The target is a HutD/Ves family protein from Ferrovibrio sp., or possibly one domain of it. The site is a face of beta strands and their adjoining loops, met by the second and third helices of a 72-residue minibinder.

Target sequence: MKRRPAGDAAAGGGQKGGSRLIRLSDLQPQPWQNGGGVTYEIAADPPLRPGAPVNPKDLLWRVSRAEIRQDGPLSAFPGMTRWIVLLDGAGLTLSFAERGKLTLGETCKLEQFPGGSIAHCALLSGPCTVLNLFAHEELPMRVNLVHSRAPLPSLDHAIVSAHGVSLRLDERHVLNAAVAVV

Starting binder: NLYNLTEEERKELRDELMEALERQRREGKSKEEVMVALFDVLDDFLDRNPGLPPESINEAYSIVEEVVELIE

Every structure and outcome here is a model's prediction, plausible but untested by experiment. Each candidate is compared with the parent, the best design so far. Replacements are always in the binder, and the residues they touch belong to the target.

The first candidate carries D40S. Asp40, on helix 2, hydrogen-bonds to the side chain and backbone of the target's Ser19. With this replacement, the complex is predicted to form less readily, and the parent stays. The model cannot place the candidate reliably, perhaps because serine is too short to reach Ser19.

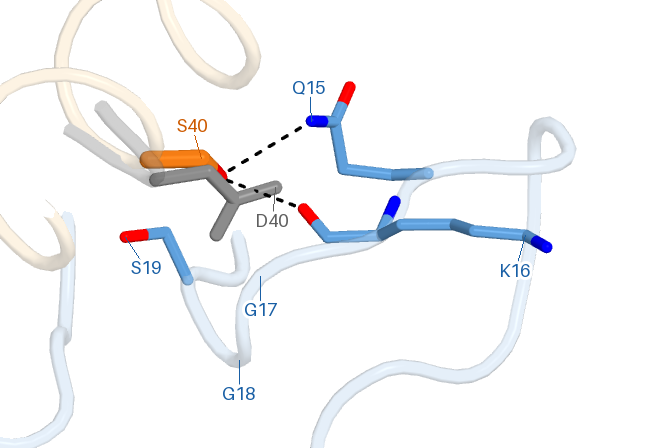
D40S beside target residues Gly17, Gly18 and Ser19, with the old side chain gray, the new one orange and the target blue. These views use one predicted model apiece and draw its polar contacts as dashes; the text follows the consensus of the predictions, so the two can differ.

P53A changes a proline in the loop before helix 3 that has no lasting contact with the target. The binder now appears to bind more tightly in the model, and this candidate becomes the parent. Ala53 makes no steady contact either, but the binder's Asp43 gains hydrogen bonds to the target's Ser19 and Ser161. A more flexible loop may let the helices settle differently.

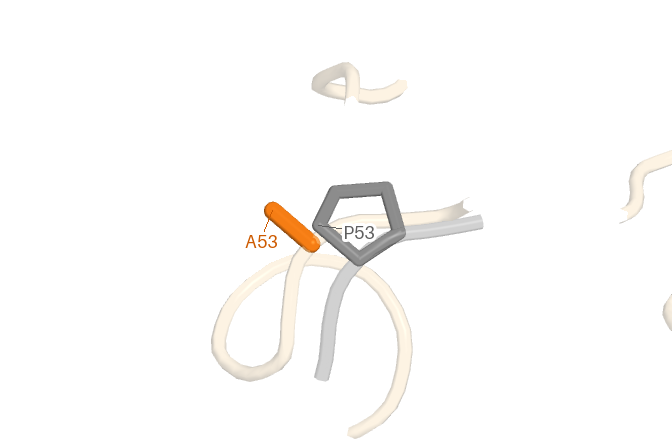
P53A, with no target residue near enough to draw.

Next come M35E and E65H. Met35, on helix 2, rests against the target's Leu155, while Glu65, on helix 3, forms a salt bridge with Arg168 and touches Val174. On this prediction, the pair would strengthen binding, and both are kept. Glu35 takes over the bridge to Arg168, hydrogen-bonds to His157 and touches Ile159, while His65 stays against Val174. The acid may be better placed on helix 2, though neither replacement is tested alone.

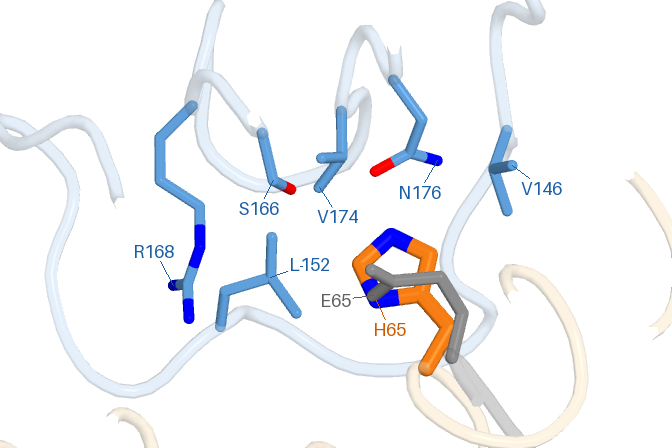
E65H among target residues Ser166, Arg168, Val174 and Asn176.

The next candidate combines N1S, K31P, I57V and N58L. Asn1 and Lys31 have no steady contacts; on helix 3, Ile57 meets the target's Ala180 and Asn58 meets Asn144. The complex is expected to form more readily, so all four carry forward. Ser1 and Pro31 remain clear of the target, Val57 grazes Ala178 and Val179, and Leu58 spreads across Arg142, Val143, Asn144 and Asn176. The binder's Tyr61 also gains a hydrogen bond to the target's Ser161. Leucine's broad coverage is a plausible cause, but the credit belongs to the group.

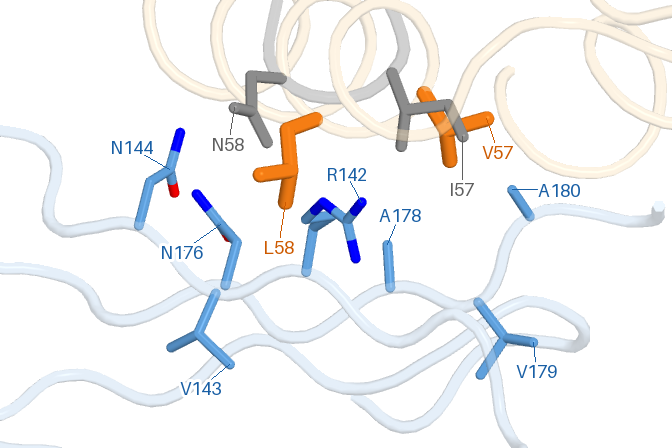
N58L and I57V against target residues Arg142, Asn144, Asn176 and Ala180.

E32T and E35Q remove two acids from helix 2. Glu32 lies against the target's Leu21 and pairs with Arg23, and Glu35 engages His157, Ile159 and Arg168. The binder appears to bind far less tightly in the model, and both are discarded. No dependable pose emerges. Neutral side chains cannot form salt bridges, which may explain the loss, though the two effects cannot be separated.

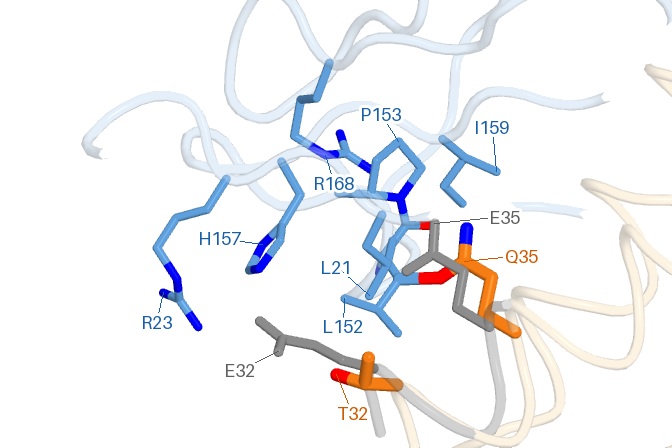
E35Q and E32T near target residues Leu21, Arg23, His157 and Arg168.

P54V replaces the proline at the start of helix 3, which sits against the target's Arg142 and Ala180. Predicted binding is weaker, so the proline stays. Val54 keeps those contacts and adds Pro140, so the contacts do not explain the result. Proline suits the first turn of a helix, and its rigidity may matter here.

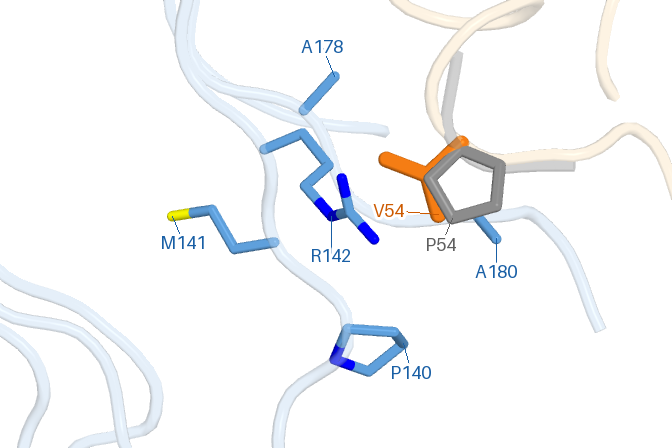
P54V beside target residues Pro140, Arg142 and Ala180.

Y61F removes the hydroxyl from Tyr61, which hydrogen-bonds to the target's Ser161 and the backbone of Gly164 and lies over Asn176 and Ala178. The complex is predicted to form more readily, giving a new parent. Phe61 nestles against His163, Gly164, Asn176 and Ala178. The binder's Asp43 gains a hydrogen bond to the target's His163, and Leu58 reaches Ala178. Burying a hydroxyl means stripping away its water, and here its bonds may not have repaid that cost.

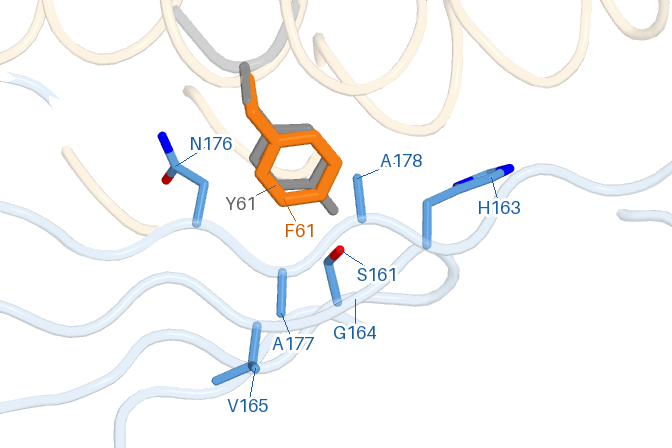
Y61F among target residues Ser161, His163, Gly164, Asn176 and Ala178.

E35D shortens the acid that meets the target's His157, Ile159 and Arg168. The modelled binder appears to bind about as tightly, and the parent is unchanged. Asp35 keeps the hydrogen bond and salt bridge, although the binder's Glu69 loses a bond to the target's Ser148. The charge seems to matter more than the exact reach.

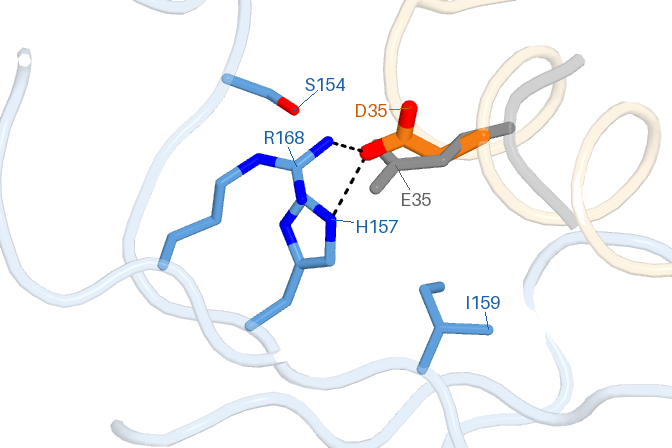
E35D near target residues His157, Ile159 and Arg168.

P54D comes with V68S. Pro54 meets the target's Arg142 and Ala180, while Val68, farther along helix 3, only brushes Leu152 and Arg168. On this prediction, binding would be much weaker, and neither is kept. The candidate's position on the target is uncertain. Losing the proline could contribute, as could putting a small polar residue where valine may support the fold.

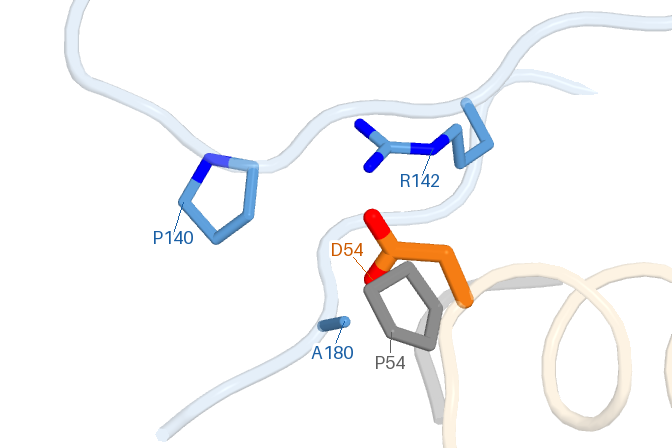
P54D overlaid on the parent's pose, with target residues Pro140, Arg142 and Ala180.

Another candidate brings together L2V, E32I, L46E and L58V. Leu2 has no steady partner, Glu32 touches the target's Leu21, Leu46 touches His163, and Leu58 covers the strands from Arg142 to Ala178. The complex is expected to form far less readily, and the set is dropped. Ile32 and Glu46 keep the same neighbors, but Val58 reaches only Asn144. The binder's Asp43 and Ser62 lose hydrogen bonds to the target's His163 and Asn144, respectively. The shrunken contact at position 58 is one suspect among several.

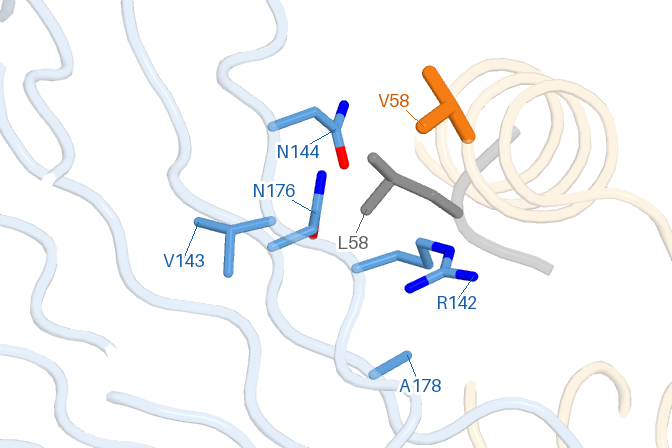
L58V facing target residues Arg142, Val143, Asn144, Asn176 and Ala178.

E32R, P50D, F61I and E69R arrive together. Glu32 touches the target's Leu21, Pro50 skims Val181, Phe61 lies amid His163, Gly164, Asn176 and Ala178, and Glu69 hydrogen-bonds to Ser148 and the backbone of Arg149. The binder appears to bind much less tightly in the model, so the parent stands. With no trustworthy pose, the cause is open, but the candidate both loses an aromatic ring and brings positive charge toward an arginine-bearing surface.

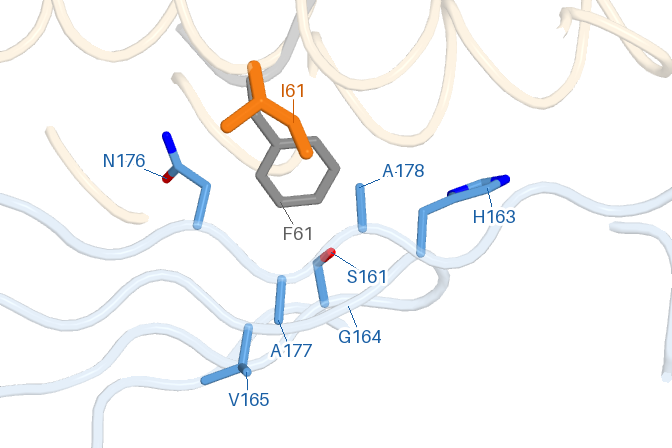
F61I overlaid on the parent's pose, with target residues His163, Gly164, Asn176 and Ala178.

L46S alters only the helix 2 leucine beside the target's His163. Predicted binding is far weaker, and leucine is retained. Ser46 still touches His163, but the binder's Asp43 loses its hydrogen bond to that histidine, and Val57 loses contact with the target's Ala180. The same hydrogen bond vanished in the candidate containing L46E, suggesting that a bulky nonpolar residue holds this corner in shape.

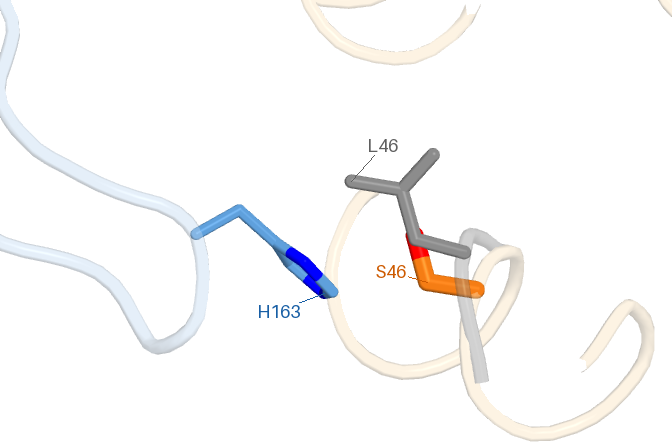
L46S beside the target's His163.

F39H is paired with P54N. Phe39, on helix 2, covers the target's Ile159 and Ser166, and Pro54 meets Arg142 and Ala180. The complex is predicted to form less readily, and the pair is set aside. His39 keeps only Ile159, while Asn54 stays by Arg142, leaves Ala180 and hydrogen-bonds to the backbone of Pro140. Either loss of nonpolar contact could be responsible.

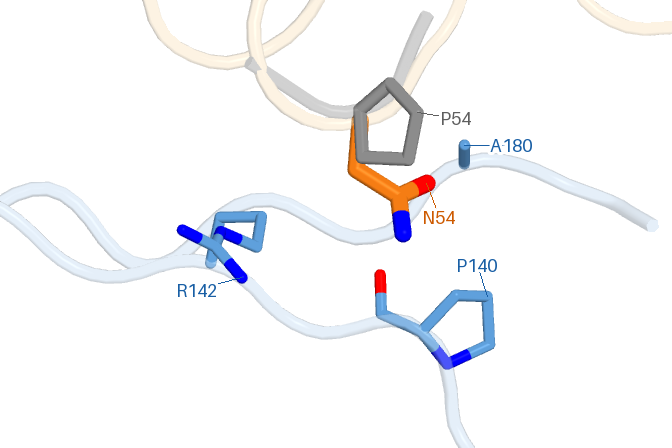
P54N, from the candidate with F39H, near target residues Pro140, Arg142 and Ala180.

P54N then appears alone, again replacing the ring against the target's Arg142 and Ala180. The modelled binder appears to bind far less tightly, and the parent remains. Asn54 makes the same contacts as before, and its hydrogen bond seems a poor substitute for proline's shape. The contacts do not explain why it fares worse without F39H.

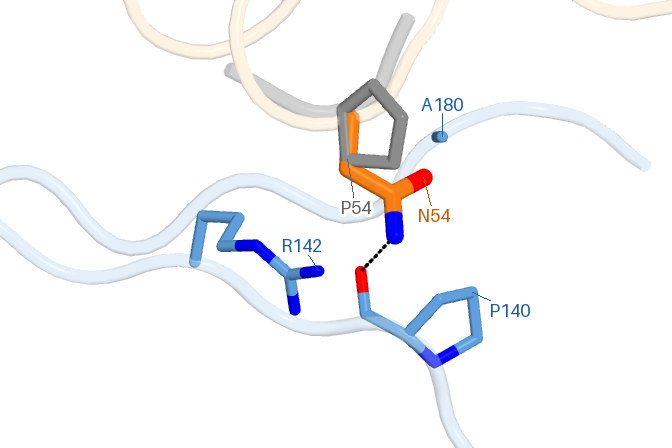
P54N on its own, near target residues Pro140, Arg142 and Ala180.

D40N swaps an acid for an amide where Asp40 touches the target's Gly17 and hydrogen-bonds to Ser19. On this prediction, binding would be little different, and Asp40 stays. Asn40 loses Gly17 but preserves the bonds to Ser19. Together with D40S, this suggests that reach and hydrogen bonding count for more here than charge.

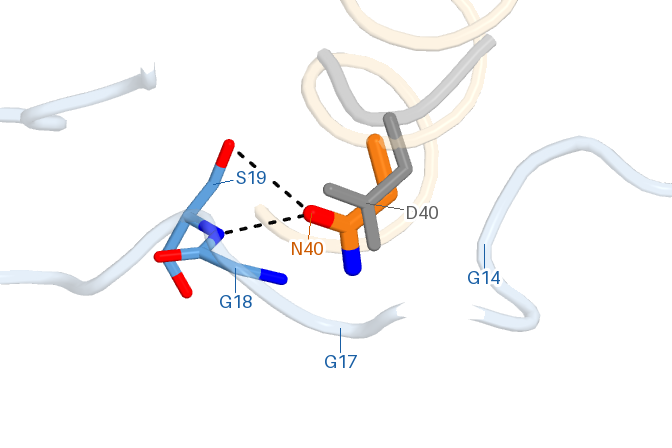
D40N beside target residues Gly17, Gly18 and Ser19.

R23K changes the binder's own Arg23, on helix 1, which has no steady target contact. The complex is expected to form about as readily, and the replacement is not adopted. Lys23 also stays off the interface and keeps the charge, which probably explains the tie.

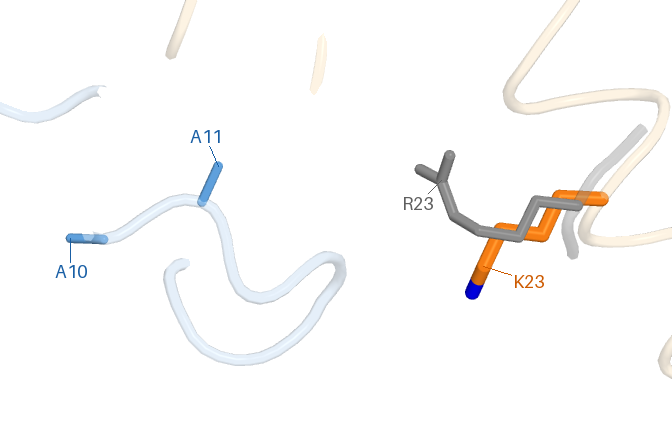
R23K with target residues Ala10 and Ala11.

E55R and L58Q both fall on helix 3. Glu55 forms a salt bridge with the target's Arg142, and Leu58 covers Arg142, Val143, Asn144, Asn176 and Ala178. The binder appears to bind less tightly in the model, so neither is kept. Arg55 puts a positive charge next to Arg142, while Gln58 hydrogen-bonds to Arg142 and Asn144 but covers less surface. Repulsion and reduced coverage may both contribute.

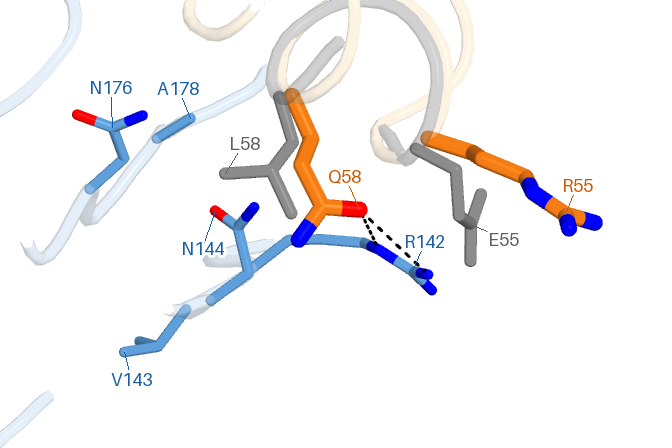
L58Q and E55R facing target residues Arg142, Asn144 and Asn176.

D43M is combined with P54N. Asp43 hydrogen-bonds to the target's Ser19, Ser161, His163 and the backbone of Ala162, while Pro54 meets Arg142 and Ala180. Predicted binding is much weaker, and the parent holds. The model finds no convincing placement. Methionine could not sustain that polar network, but P54N is very costly by itself, so the effect of D43M is unknown.

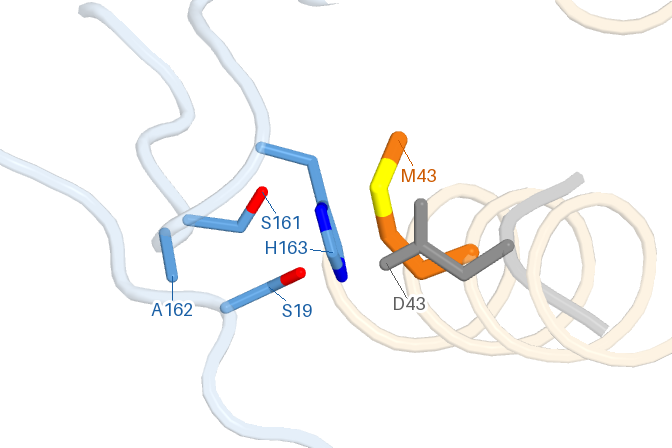
D43M among target residues Ser19, Ser161, Ala162 and His163.

The best design overall is the parent established by Y61F, which also carries N1S, K31P, M35E, P53A, I57V, N58L and E65H. It is predicted to bind far better than the starting design, with a confidently modelled interface.

Final binder: SLYNLTEEERKELRDELMEALERQRREGKSPEEVEVALFDVLDDFLDRNPGLAPESVLEAFSIVHEVVELIE

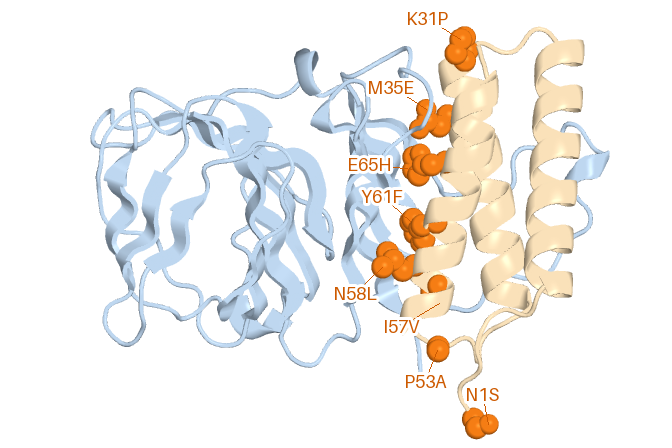
The final complex, with the target pale blue, the binder pale orange and the side chains that differ from the start as orange spheres.

On helix 2, the predictions favor polar anchors with nonpolar support: glutamate or aspartate at 35 for the target's His157 and Arg168, aspartate or asparagine at 40 for Ser19, and leucine at 46 beside His163. Phe39 over the target's Ile159 and Asp43 by Ser19 and Ser161 to His163 also look worth keeping, though neither was changed alone.

On helix 3, they favor proline at 54 against the target's Arg142 and Ala180, and phenylalanine over tyrosine at 61, with alanine just before the helix at 53. Evidence from combined replacements supports leucine at 58 across the strands and an acid at 55 for Arg142. His65 and Glu69 complete this side, hydrogen-bonding to the target's Ser166 and Asn176, and to Ser148 and Arg149, respectively.

The predictions argue against serine at 40 or 46 and against replacing Pro54. Less directly, they discourage removing acids near the target's arginines, adding positive charge there, or making positions 58 and 61 smaller or more polar, even when that creates a hydrogen bond.